Side-chain replacements in a minibinder against a phage tail assembly protein

Target, a phage tail assembly protein: MSDTTFPLSKPITAHDEELTALTLRKLGPADARAVRALPYHIASDESVHIDPEAAAKYIVRMARIPMSSVDQLELSDFNGLAWMVAGFFLNQGSGPTTSSEGSSTTLPTSGA

Starting binder, 63 residues: SNRAERMVAQLAQMFNGDKAMMKAQADAMVNGEKDGPYGWLTRLFQRFSEDEKRRFIRLVKAL

Predicted complex (target, then binder):
Amino acid sequence: MSDTTFPLSKPITAHDEELTALTLRKLGPADARAVRALPYHIASDESVHIDPEAAAKYIVRMARIPMSSVDQLELSDFNGLAWMVAGFFLNQGSGPTTSSEGSSTTLPTSGA
Amino acid sequence: SNRAERMVAQLAQMFNGDKAMMKAQADAMVNGEKDGPYGWLTRLFQRFSEDEKRRFIRLVKAL
């Protein structure tokens, strides 16, 4: 049960330390209860869009860094991290569902 | 249906339009790779009709 490492394109400061990579723990139900929102939504055309506020809150919990450190991220690094957060939910298929379709793992669903 | 076009647009959004990264991810989806953070894309692609899959592959080759 190893953590994932996310290399940063530019260093950030967290807890008075310079970081060139983030170590990402797995999320669990307590994290979902704390954030109270999915990090994405599915639009009417089935496209998936990041909710940046929720995604940022999940990044705080996953990387164990304060929000002020998340604010230091290059936008491309934030985008990559946000999609990894969304993927955690989307890959499980049994997590919270959007209004357009049901879960994707054991039940037939149309596109995203 | 325009699902193939929407999937290409989805990849462009996810990878900031980087064509090399988009092509690498599309190859992973075609090869059925489900591990890692983007397995959900492979699962979506597997639900495409054969016509949609061929159209997606054609669009990616044209990038």

The site comprised a strand region of the target bearing Glu46, Val48 and His49, the adjoining loop residue Asp45, and a helical surface around Trp83. From binder helix 1, Arg6 and Gln10 hydrogen-bonded to the target backbone at Asp45 and Val48, respectively, Gln13 bonded to His49, and Met14 lay against Trp83. Binder Trp40, in helix 3, rested on target Val48, Trp83, Leu90 and Asn91, while the nearby binder backbone formed hydrogen bonds with Asn91.

All structures were modeled, so every binding effect is a prediction rather than a measurement. Each design was made from, and compared with, the best one so far, called the incumbent.

Introducing R6D/R47G gave looser predicted binding. Binder Asp6 lost the arginine's contacts with target Asp45, the binder shifted, and Gln10 lost its bond to target Val48. Repulsion between the aspartates was plausible, but glycine at position 47, outside the interface, may also have destabilized helix 3.

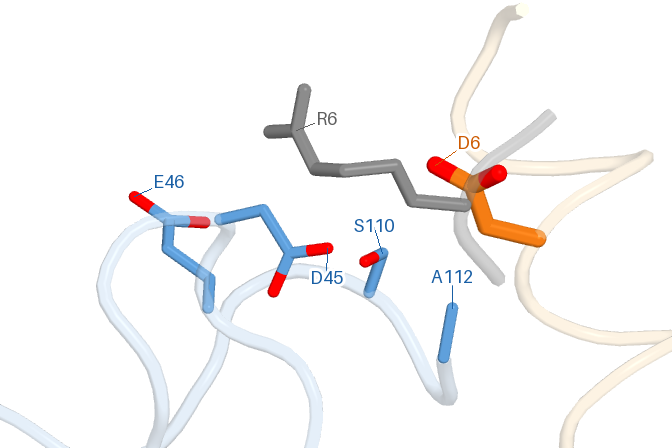
R6D, with the old side chain in gray, the new one in orange, and target residues including Asp45 and Glu46 in blue. Each close-up shows one of several predicted models, with close polar atoms joined by dashes; only those that persist from model to model count as bonds in the text.

R43K/L44R was predicted to come out ahead of the incumbent. Binder Leu44 had made no stable contact, whereas Arg44 hydrogen-bonded to the backbone of target Glu46 in a shifted pose. Position 43 only grazed target Asn91 with either residue. A long, positive donor near an acidic stretch was the likelier source of the gain, although the replacements were not separated. Both were carried forward.

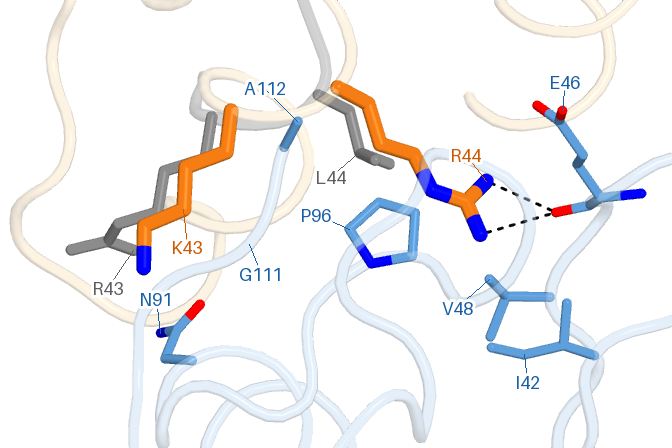
R43K/L44R, with target residues including Ile42, Glu46, Val48 and Asn91.

For Q13E/Y38F, computed binding was stronger than the incumbent's. Binder Glu13 kept the hydrogen bond to target His49 and also lay against it. Binder Phe38 settled onto target Trp83, which the tyrosine had only brushed. A carboxylate can pair well with histidine, and losing the hydroxyl may have let the rings fit more closely, so either could have helped. This design became the incumbent.

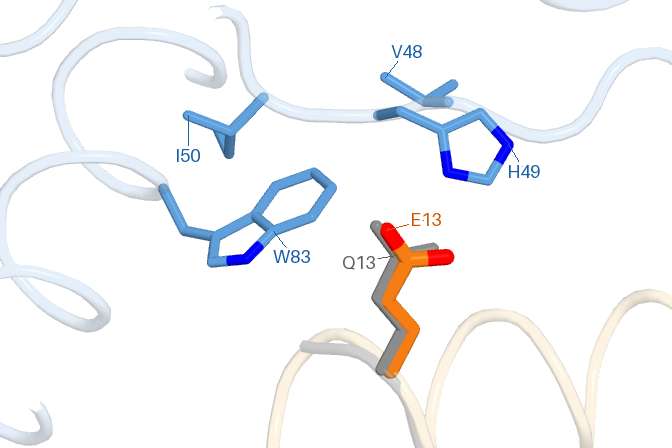
Q13E, with target Val48, His49, Ile50 and Trp83.

The next change was R6Y/N16G, and its predicted effect was a looser hold on the target. Binder Tyr6 still leaned on target Asp45 but lacked the arginine's charge and its hydrogen bond to the backbone. Binder Gly16 gave up a marginal contact with target Asn79. The missing bond or a more flexible loop could have been responsible.

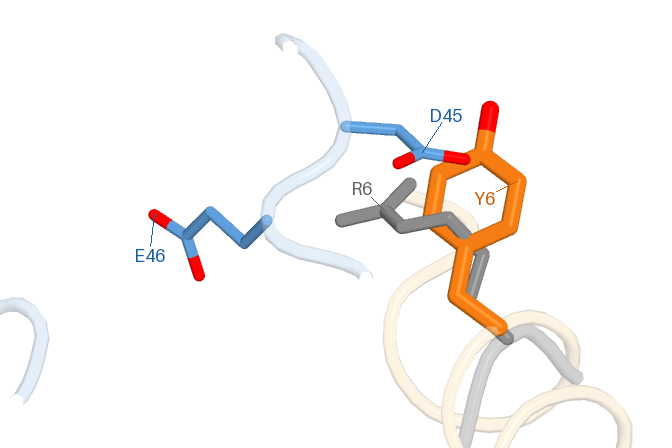
R6Y, with target Asp45 and Glu46.

In the F48Y design, the modeled interaction was essentially preserved. Neither ring at this binder loop position made lasting contact with the target, consistent with the added hydroxyl mattering little. The replacement was not retained.

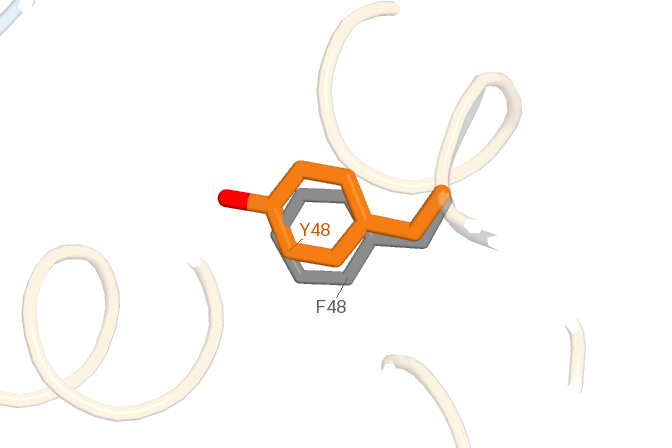
F48Y, with no target residue near enough to be drawn.

Introducing E13I/K34E loosened predicted binding. Binder Ile13 could not reproduce the glutamate's hydrogen bond to target His49 and only skimmed that residue, Val48 and Trp83. Binder position 34 stayed clear of the target. This suggested a preference for a longer, polar side chain at 13, though the charge reversal at 34 may have contributed.

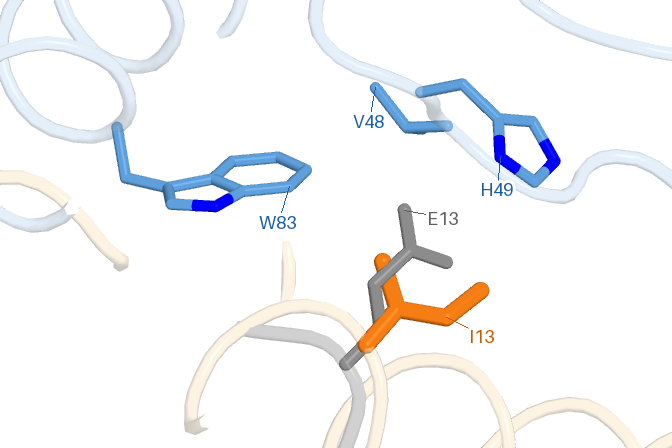
E13I, with target Val48, His49 and Trp83.

R44Y came out behind the incumbent in the predictions. Binder Tyr44 still hydrogen-bonded to target Glu46, but no longer to its backbone. A hydrogen bond as such therefore seemed insufficient, and arginine's flexible reach or positive charge probably suited this acidic strand better.

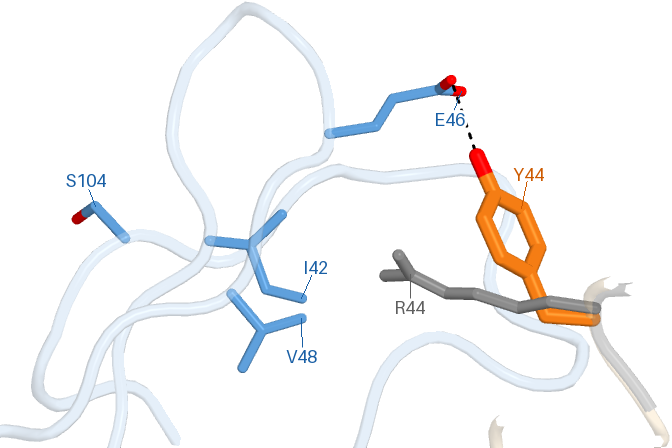
R44Y, with target residues including Ile42, Glu46 and Val48.

For W40H/K43I, expected binding was far weaker than the incumbent's. The binder could no longer be placed reliably on the target. Its Trp40 had spanned target Val48 and the helical surface, while Lys43 had been peripheral, making the smaller, more polar histidine the likelier cause.

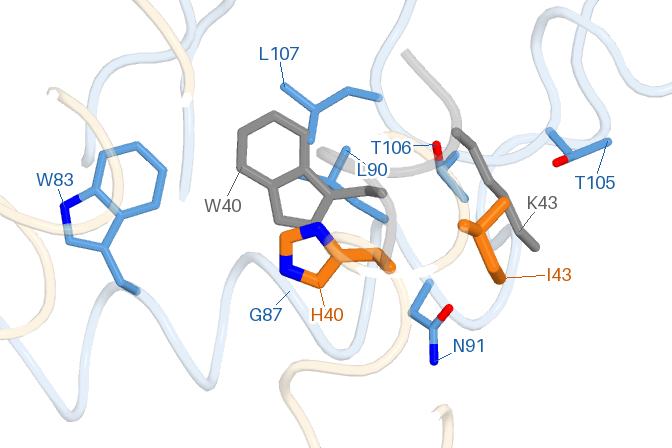
W40H/K43I, with target residues including Trp83, Gly87, Leu90 and Asn91.

With M14L, the binder's predicted hold became much looser. Like methionine, Leu14 rested on target Trp83 and bonded through its backbone to Asn79, and binder Lys43 even gained a bond to the backbone of target Asn91. These contacts did not explain the loss. The unbranched, flexible methionine may simply have fitted the indole ring better.

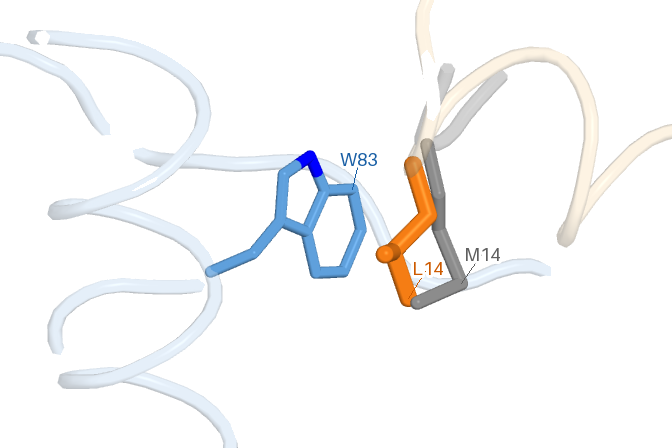
M14L, with target Trp83.

In the D35E/P37I design, the computed interaction was weakened. Binder Ile37 kept the proline's contact with target Met84 and made a backbone bond to Asn91, but binder Trp40 no longer lay against Asn91. Position 35 remained out of contact. Proline's rigidity may have helped shape the binder loop leading to Trp40, although its replacement was not tested alone.

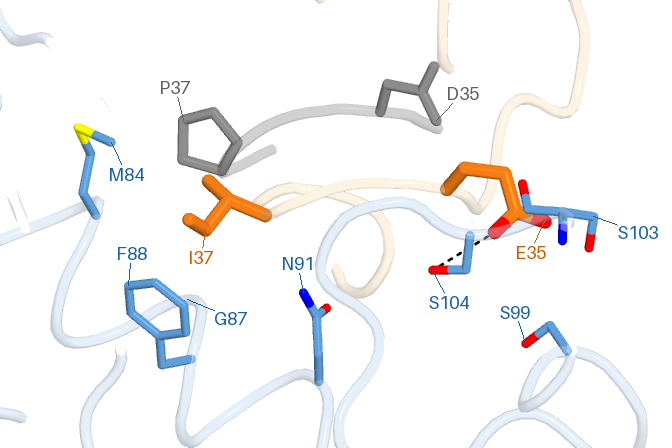
D35E/P37I, with target residues including Met84, Gly87, Phe88 and Asn91.

Introducing G36D/W40F gave far looser predicted binding. Binder Phe40 met target Gly87 and Leu90 but not Val48 or Trp83. In the altered pose, binder Asp36 bonded to target Asn91 and the loop gained contacts around target Phe88, while binder Met14 and Gly39 lost their backbone bonds to Asn79 and Asn91. The new contacts apparently could not offset the smaller ring, the loss of glycine's flexibility, or both.

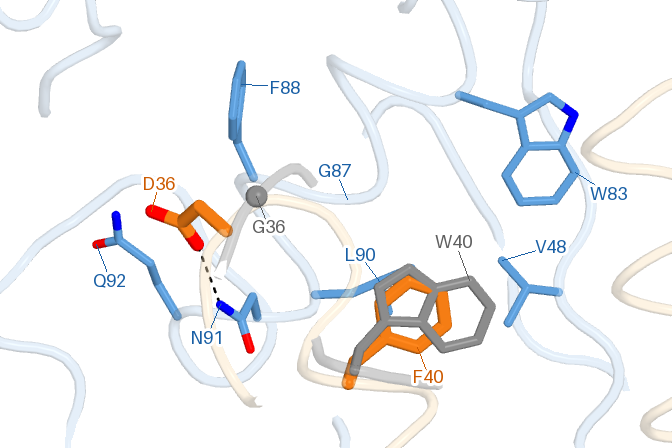
G36D/W40F, with target residues including Val48, Trp83, Phe88, Leu90 and Asn91.

W40H alone was predicted to fall far behind the incumbent. Again no dependable pose emerged, so the histidine was sufficient for a large loss without K43I. Its small, polar ring presumably could not cover target Val48, Trp83 and Leu90 as the indole had.

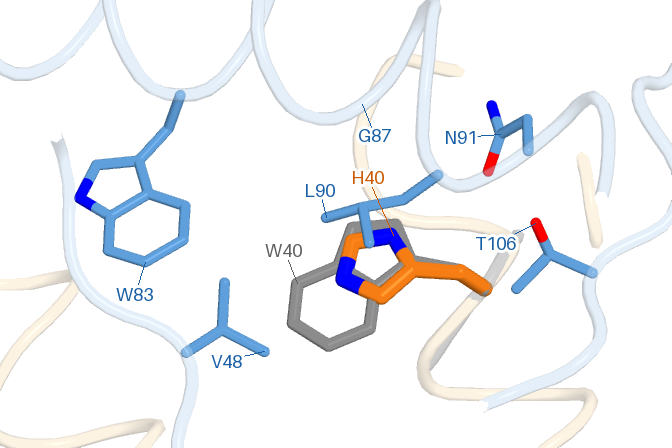
W40H laid onto the earlier design's pose, with target residues including Val48, Trp83, Leu90 and Asn91.

For M14L/R44E, modeled binding was much weaker than the incumbent's. The binder's placement was too uncertain to assign contacts. M14L had already caused a large loss by itself, so any added cost of Glu44 was unclear, although it replaced a donor to the backbone of target Glu46 with a potentially repulsive charge.

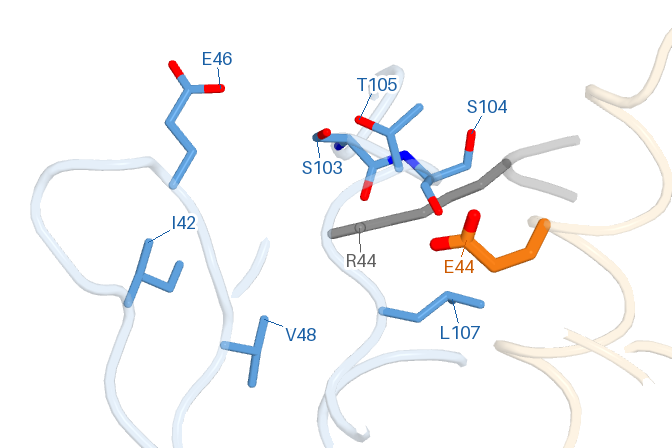
R44E, with target residues including Ile42, Glu46 and Val48.

The change F38D made the predicted hold on the target far looser. Binder Phe38 had lain against target Trp83, whereas Asp38 scarcely reached Asn91, and the binder moved. A short, charged side chain was probably a poor substitute for a nonpolar ring beside the target's indole.

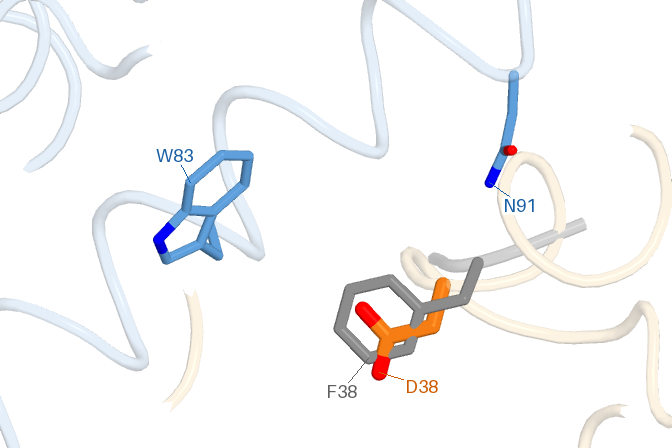
F38D, with target Trp83 and Asn91.

In the Q10K design, the predicted interaction was strengthened. Binder Lys10 kept the bond to the backbone of target Val48 but now lay against Trp83, a contact suited to its long aliphatic stem. As the pose shifted, binder Asn16 gained hydrogen bonds to target Asn79 and the Ser76 backbone, while Arg6 left target Asp45 and Glu13 lost its bond to His49. The gain may thus have reflected a broader repositioning. This design became the incumbent.

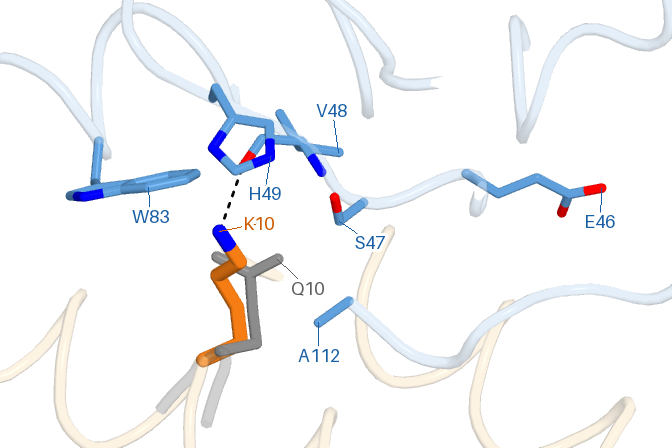
Q10K, with target residues including Glu46, Val48, His49 and Trp83.

Introducing M7V/K10V greatly loosened computed binding, and no reliable complex was obtained. Valine's side chain could not supply the bond from binder Lys10 to target Val48 and was probably too short to reach Trp83. Binder Met7 had made no stable target contact, but β-branched residues at either position may also have destabilized helix 1.

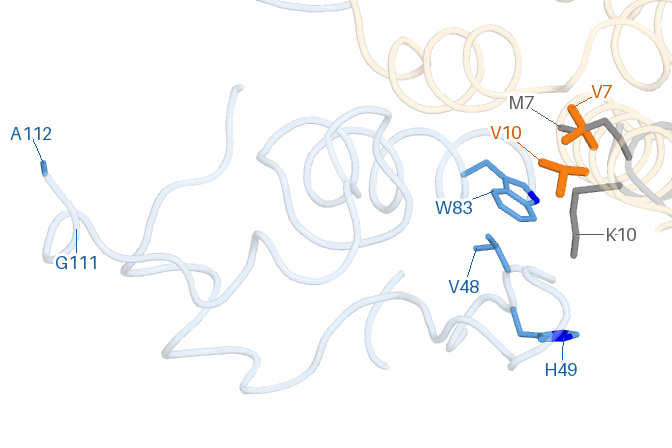
M7V/K10V, with target residues including Val48, His49 and Trp83.

The best design overall carried Q10K/Q13E/Y38F/R43K/L44R. It was predicted to bind far better than the starting binder, and its interface was modeled with confidence.

Final binder: SNRAERMVAKLAEMFNGDKAMMKAQADAMVNGEKDGPFGWLTKRFQRFSEDEKRRFIRLVKAL

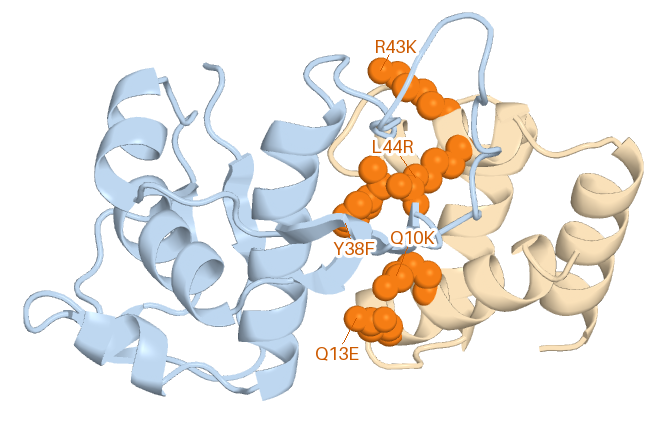
The final complex, with the target in pale blue, the binder in pale orange, and side chains that differ from the start as orange spheres.

Overall, the predictions favored surrounding target Trp83 with nonpolar surface from the binder: tryptophan at 40, also reaching target Val48 and Leu90, phenylalanine at 38, methionine at 14, and the stem of lysine at 10. They favored long, positive donors, Lys10 and Arg44, for the target backbone at Val48 and Glu46. The preferred binder kept Gly36, Pro37 and Gly39, whose backbone bonded to target Asn91, along with polar Glu13 and Asn16 near target Asn79, although none of these was tested alone.

The predictions most clearly disfavored smaller rings at binder position 40, leucine at 14 and aspartate at 38, and less severely tyrosine at 44. Valine at 10, isoleucine at 13 or 37, aspartate at 36, glutamate at 44 and replacement of Arg6 also appeared best avoided, on the weaker evidence of paired replacements.